The target is the desampylating metalloprotease JAMM1: MLELGRAAYDAVLDHARADAPREACGALLGYCEDDRVLVEAVRRVPNVADAPRLTYELDPETTLSVFDEAEATGREVVGFYHSHPAGPAQMSDTDREEASWPGYVYVLASLAARPALLDAWTWTGERFEREAVVLRED

The starting binder is a nanobody: QVQLVESGGGLVRPGGSLRLSCAASGSTFRRYRVGWYRQAPGKQRELVARIFDNGITNYADSVKGRFTISRDNAKNAVYLQMNSLKPEDTAVYYCNAGLPVMRSFRYWGQGTQVTVSS

The site runs from a target helix bearing Leu64, Phe67, Asp68 and Glu71, across a hydrophobic patch around Phe80, to loops bearing Glu57, Leu58, Trp101 and Pro102. The binder's CDR1 meets the helix, CDR2 the Trp101 loop, and CDR3 the central patch. Numbering is sequential along each chain, without an antibody scheme. The structures are modelled, so every binding effect is a prediction, not a measurement.

## Positions 30, 100 and 104

What should we expect of Arg30→Lys/Pro100→Glu/Ser104→Ala? Binding is predicted to be much impaired relative to the start. No reliable pose emerges. Pro100 sits against target Phe80, Trp101 and Tyr104, where a charge is probably costly, though the other replacements also disturb polar contacts.

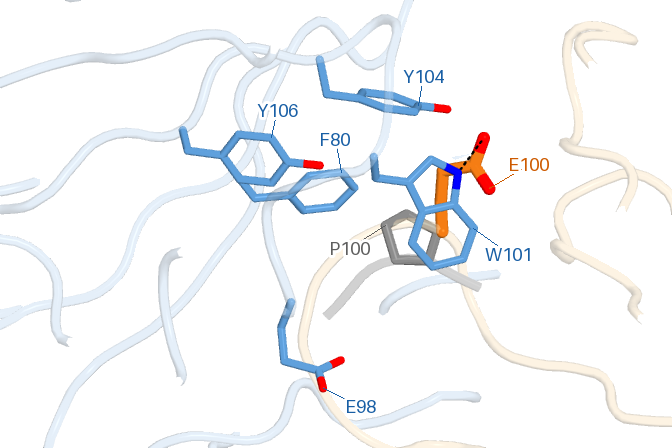
Pro100→Glu, old side chain gray and new orange, with target Phe80, Trp101 and Tyr104 in blue. The close-ups each come from a single predicted structure, whose polar contacts are dashed; some don't hold up in repeat predictions, and the text doesn't count them.

## Positions 52 and 100

How does Phe52→Trp/Pro100→Gly change binding? It severely erodes predicted binding, leaving the placement uncertain. Glycine gives up proline's ring and rigidity, while tryptophan may crowd target Trp101 and Pro102. Either could be responsible.

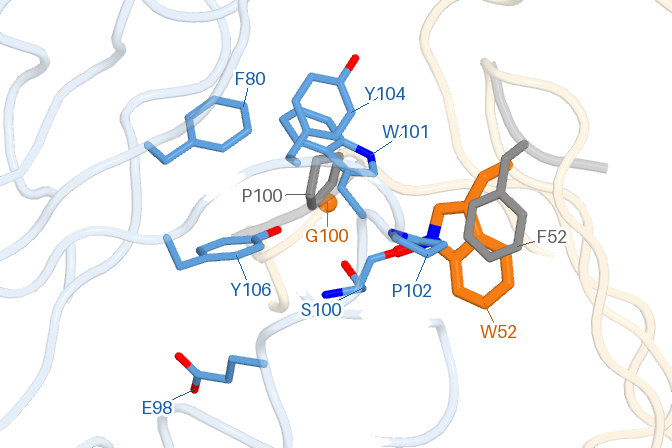
Pro100→Gly/Phe52→Trp with target Phe80, Trp101 and Pro102.

## Positions 52 and 102

In which direction does Phe52→Tyr/Met102→Val push binding? Upward, by prediction, and this mutant becomes the running best. Tyr52 still rests on target Trp101 and Pro102. Val102 keeps target Pro60 and trades Thr63 for Leu58, while binder Asp53 settles against target Tyr104. A compact, branched residue may suit position 102, but neither replacement is tested alone.

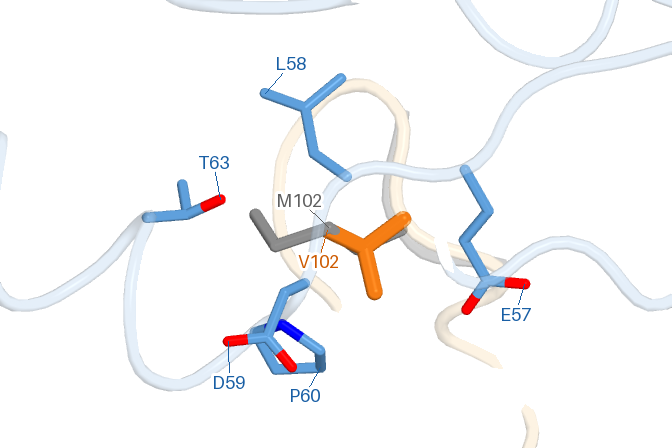
Met102→Val with target Leu58, Pro60 and Thr63.

## Positions 30 and 100

How does Arg30→Lys/Pro100→Arg look for binding? Very poor in the model, which finds no convincing complex. Lysine preserves the charge facing target Glu71, so suspicion falls on placing a long, charged arginine among the target's aromatic rings.

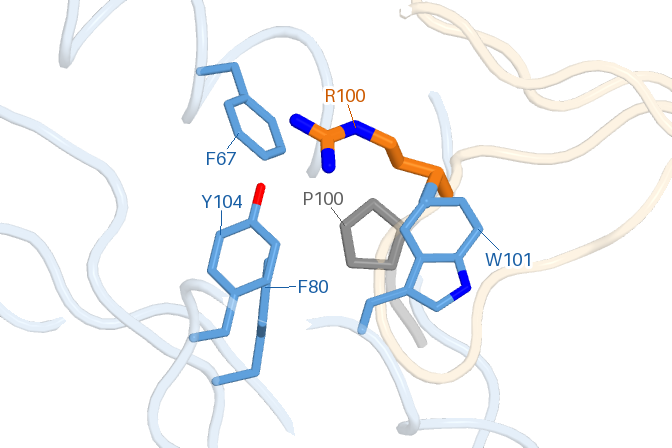
Pro100→Arg with target Phe67, Phe80, Trp101 and Tyr104.

## Positions 98 and 99

Is Gly98→Arg/Leu99→Arg expected to bind less well than the running best? Yes, far weaker binding is predicted, with no dependable pose. Gly98 only grazes target Trp101, and Leu99 lies on target Leu64. Two bulky cations probably fit badly against these nonpolar neighbours.

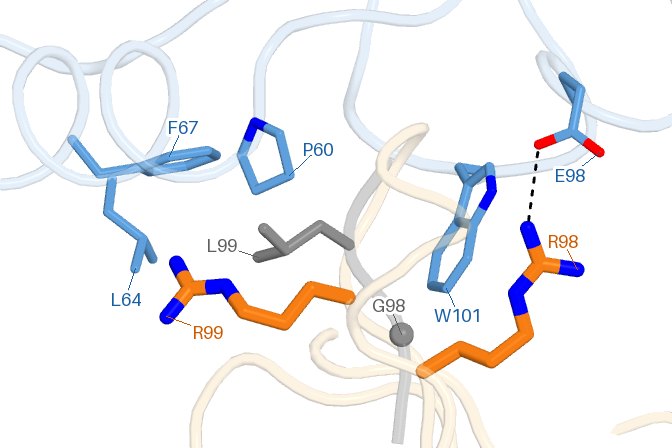
Leu99→Arg/Gly98→Arg with target Leu64, Glu98 and Trp101.

## Positions 102 and 107

What is the expected outcome of Val102→Tyr/Tyr107→Glu? Predicted binding is comparable, and the running best stands. Tyr102 leaves target Leu58 for Val48 and Glu57, and CDR2 gains hydrogen bonds to the target backbone. Lost packing on target Phe80 and Tyr104 may offset those gains. Binder position 107 makes no lasting contact either way.

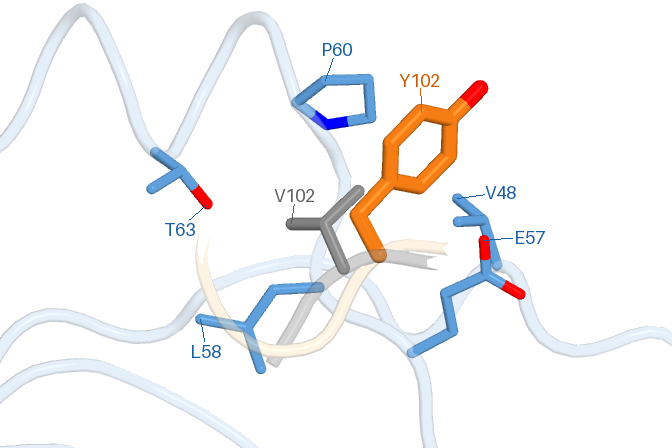
Val102→Tyr with target Val48, Glu57 and Pro60.

## Positions 53, 99 and 100

What does Asp53→Arg/Leu99→Arg/Pro100→Ile do to binding? It sharply erodes computed binding, and the binder cannot be placed with confidence. Asp53's hydrogen bonds to target Trp101 and Tyr104, Leu99's packing and Pro100's fit are all at stake, so we cannot single out a cause.

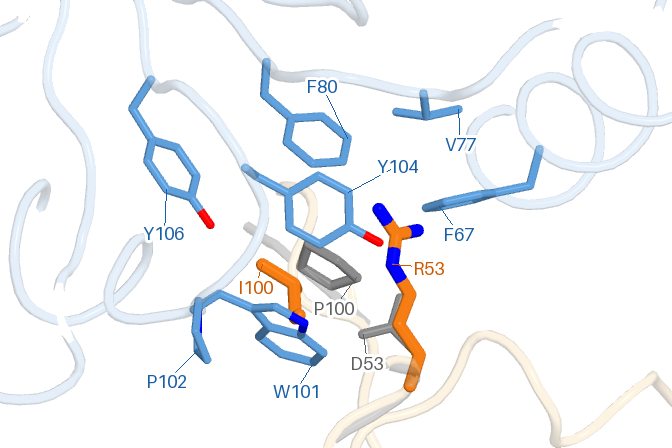
Pro100→Ile/Asp53→Arg, laid onto the earlier pose, with target Phe80, Trp101 and Tyr104.

## Positions 31, 32 and 58

Which way does Arg31→Tyr/Tyr32→Ala/Asn58→Glu move binding? Upward in the model, and all three carry forward. Arg31 offered target Glu71 a salt bridge; Tyr31 lies against target Phe67 and Asp68 and hydrogen-bonds to Asp68 and Glu71. A ring with a polar tip plausibly suits this partly oily, partly acidic helix. Binder Ala32 and Glu58 hold no steady contacts, but could contribute indirectly.

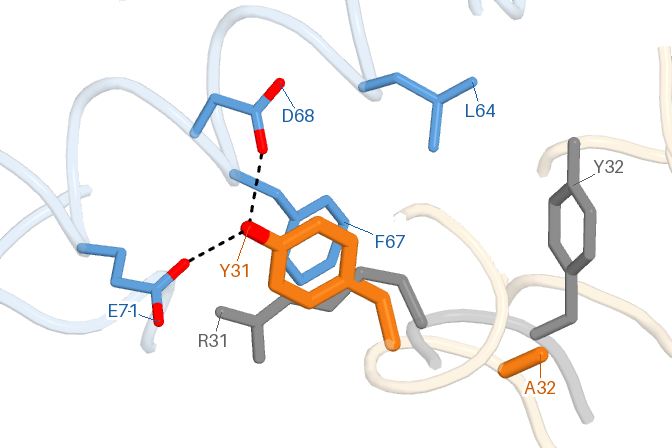
Arg31→Tyr/Tyr32→Ala with target Phe67, Asp68 and Glu71.

## Positions 30, 53 and 100

How do the prospects look for Arg30→Ile/Asp53→Tyr/Pro100→Val? Poor: predicted binding deteriorates greatly, and no trustworthy pose remains. Isoleucine cannot keep Arg30's salt bridges to target Asp68 and Glu71, and the other two replacements both alter residues touching target Tyr104.

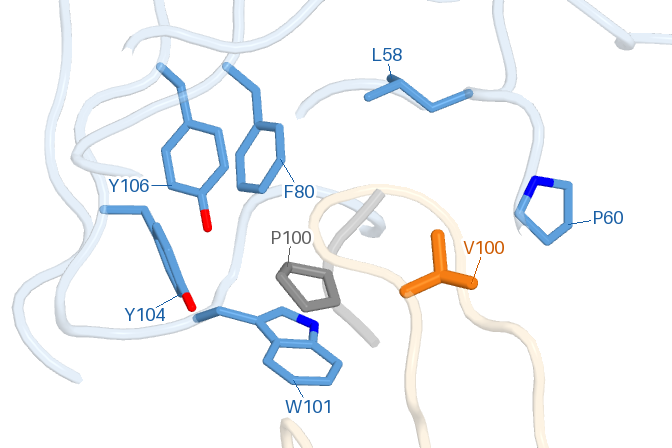
Pro100→Val, laid onto the earlier pose, with target Phe80, Trp101 and Tyr104.

## Positions 53, 101 and 105

Is Asp53→Gly/Val101→Gly/Phe105→Trp expected to bind less well than the running best? No, better binding is predicted, and all three replacements carry forward. Gly101 keeps a backbone hydrogen bond to target Leu58 but surrenders valine's packing on target Tyr56, Leu58, Phe80, Glu98 and Tyr106. Gly53 lets go of target Tyr104, and Trp105 merely brushes target Pro60. Although binder Asn54 gains a hydrogen bond to the backbone of target Pro102, the contacts do not readily explain the improvement.

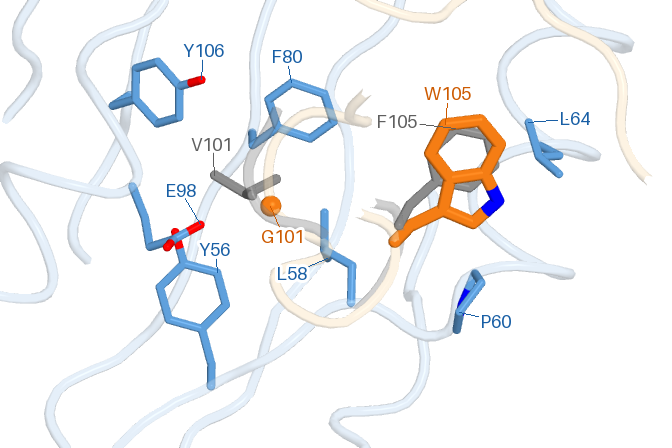
Val101→Gly/Phe105→Trp with target Leu58, Pro60 and Phe80.

## Positions 52 and 102 again

What should we expect of Tyr52→Phe/Val102→Tyr? Binding is expected to be much impaired. Phe52 keeps the same partners, but Tyr102 leaves target Leu58 and Thr63 for Val48 and Glu57. Binder Pro100 loses target Tyr104, and binder Ser104 its backbone hydrogen bond to target Glu57. Since Tyr102 was tolerated earlier, its effect may depend on the surrounding residues, or Tyr52's hydroxyl may matter.

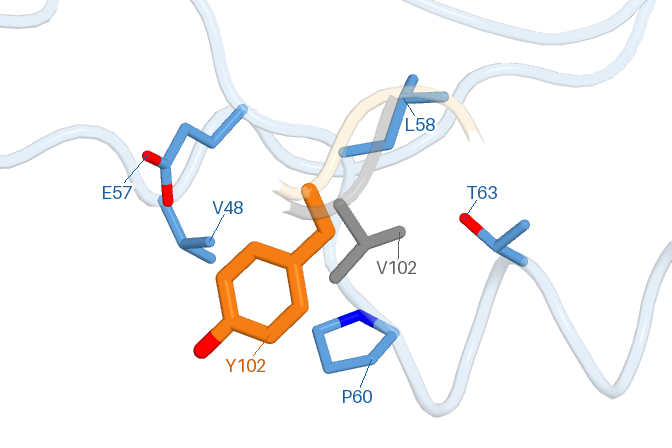
Val102→Tyr with target Val48, Glu57 and Leu58.

## Positions 30 and 98

How does Arg30→Leu/Gly98→Tyr change binding? It greatly erodes modelled binding. Tyr98 adds packing on target Trp101 and a hydrogen bond to target Glu98, whereas Leu30 scarcely reaches target Glu71. The lost salt bridge, or strain from replacing a loop glycine, may outweigh the new contacts.

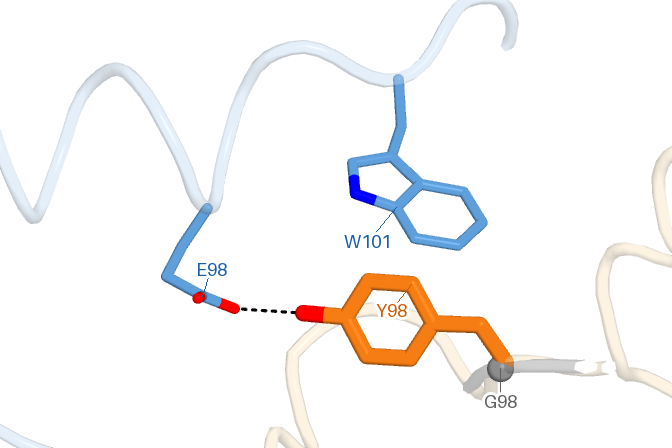
Gly98→Tyr with target Glu98 and Trp101.

## Positions 101 and 102

In which direction does Gly101→Leu/Val102→Thr push binding? Upward, as computed, and both replacements are kept. Leu101 recovers packing on target Tyr56, Leu58, Phe80, Glu98 and Tyr106 while retaining the backbone hydrogen bond. Thr102 stays on target Leu58 and Pro60, and binder Trp105 now rests on that proline too. Refilling the hydrophobic patch is a plausible explanation, though threonine may share the credit.

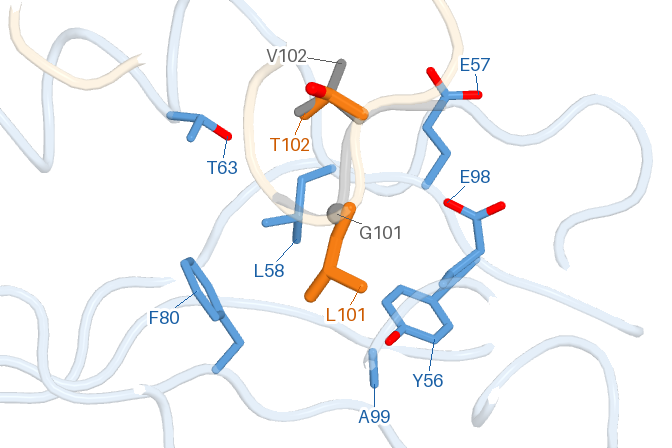
Gly101→Leu/Val102→Thr with target Tyr56, Leu58 and Phe80.

## Positions 99 and 103

How does Leu99→Ala/Arg103→Tyr look for binding? Poor, with a large predicted decline. Tyr103 still touches target Glu98 but cannot form arginine's salt bridge. Ala99 reaches target Pro60 and Leu64 with less nonpolar surface to offer, and binder Tyr31 loses its hydrogen bond to target Asp68. Each may contribute.

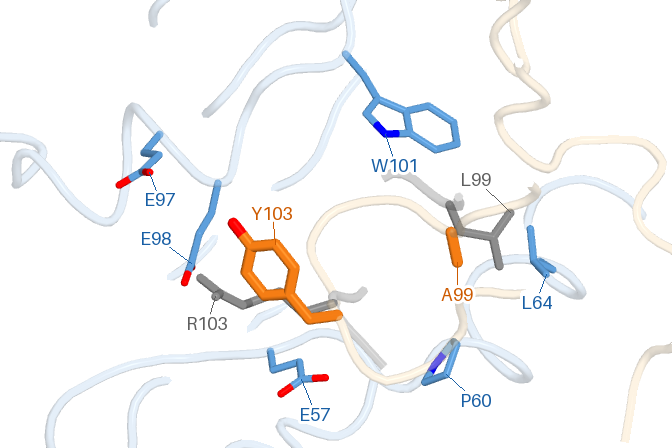
Arg103→Tyr/Leu99→Ala with target Pro60, Leu64 and Glu98.

## Positions 31, 33 and 104

Is Tyr31→Gln/Arg33→Trp/Ser104→Asn expected to bind less well than the running best? Yes, much weaker binding is predicted. Gln31 keeps target Phe67 and Glu71 but loses Asp68, and binder Arg106 parts from target Glu98. Trp33 and Asn104 preserve their predecessors' contacts, so the size of the drop is only partly explained.

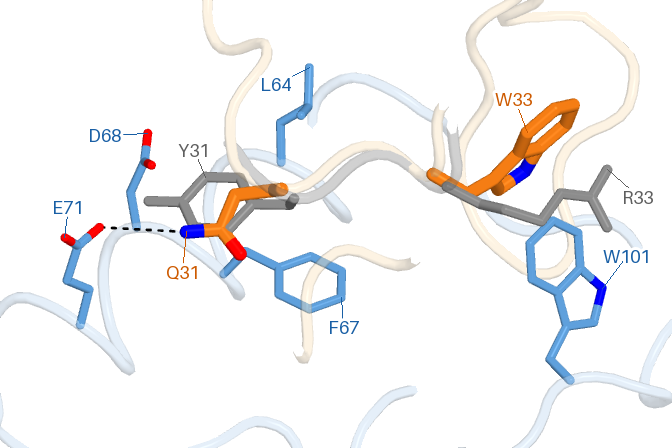
Tyr31→Gln/Arg33→Trp with target Phe67, Asp68, Glu71 and Trp101.

## Positions 31, 99 and 103

What is the expected outcome of Tyr31→Lys/Leu99→Ile/Arg103→Thr? Modelled binding is impaired. Despite its charge, Lys31 keeps only target Phe67, losing tyrosine's hydrogen bonds to the acidic helix. Thr103 bonds to target Glu57 but forfeits the salt bridge to target Glu98. Ile99 still covers target Leu64, so the polar losses seem the likelier cause.

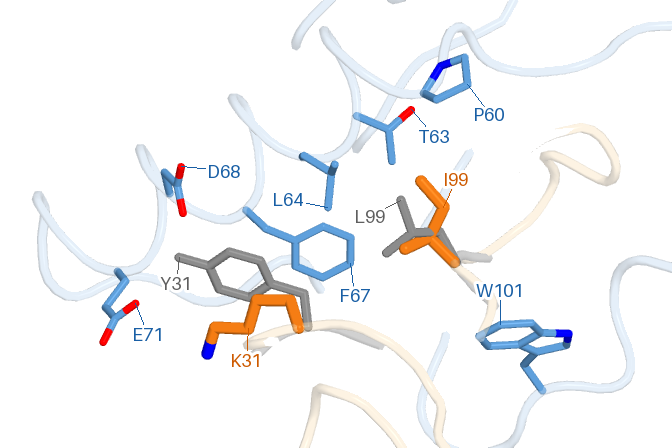
Tyr31→Lys/Leu99→Ile with target Leu64, Phe67, Asp68 and Glu71.

## Positions 31 and 33

What does Tyr31→Phe/Arg33→Gly do to binding? It leaves predicted binding about as is, and neither replacement is kept. Phe31 lacks tyrosine's hydrogen bonds but spreads over target Leu64, Phe67, Asp68 and Glu71, while binder Arg30 gains a salt bridge to that aspartate. Gly33 hardly meets target Trp101. The ring at position 31 may therefore matter more than its hydroxyl.

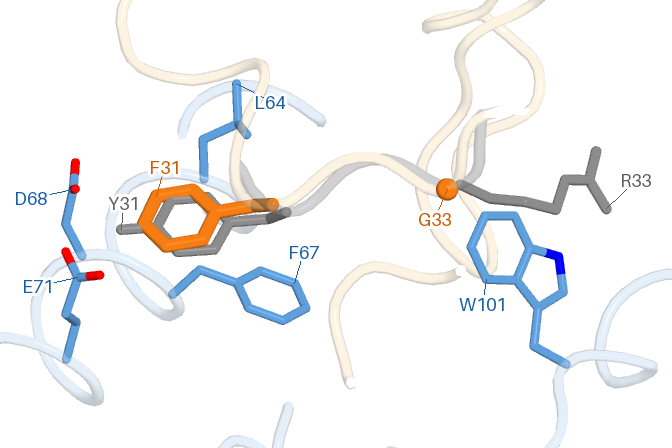
Tyr31→Phe/Arg33→Gly with target Leu64, Phe67 and Trp101.

## Positions 53, 102 and 106

Which way does Gly53→Asn/Thr102→Ser/Arg106→Asn move binding? Essentially nowhere in the model, so the running best stays. Asn53 hydrogen-bonds to target Tyr104 and Ser102 to the backbone of target Leu58, perhaps balancing the loss of Arg106's salt bridge to target Glu98.

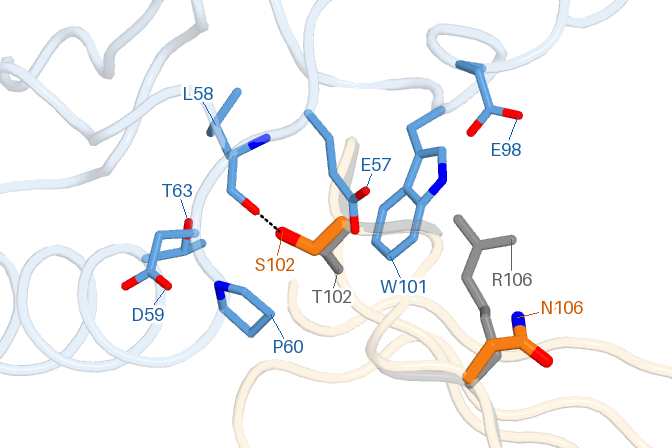
Thr102→Ser/Arg106→Asn with target Leu58, Pro60 and Glu98.

## What this target wants

The overall best, predicted to bind far better than the start, is the mutant that introduced Gly101→Leu/Val102→Thr: QVQLVESGGGLVRPGGSLRLSCAASGSTFRYARVGWYRQAPGKQRELVARIYGNGITEYADSVKGRFTISRDNAKNAVYLQMNSLKPEDTAVYYCNAGLPLTRSWRYWGQGTQVTVSS

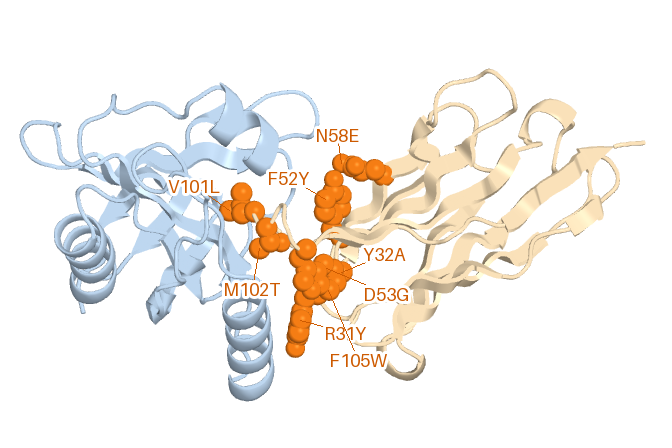
The final complex, target pale blue and binder pale orange, with side chains that differ from the start as orange spheres.

The predictions favor a nonpolar CDR3 centre: Leu99 on target Leu64, Pro100 among the target's aromatic rings, and Leu101 over target Phe80, with its backbone bonded to target Leu58. A compact residue at 102 is the safer neighbour. Around that centre they favor aromatic rings at binder positions 31 and 52, arginines at 30 and 103 to pair with target Glu71 and Glu98, and Ser104's hydrogen bonds to target Glu57. Binder Arg33 and Arg106 appear more negotiable.

They argue against replacing Pro100, enlarging Gly98, putting charge at 99, or giving up Arg30 or Arg103. Every such mutant is predicted to bind less well, although each carries several replacements, so these remain inferences about individual positions.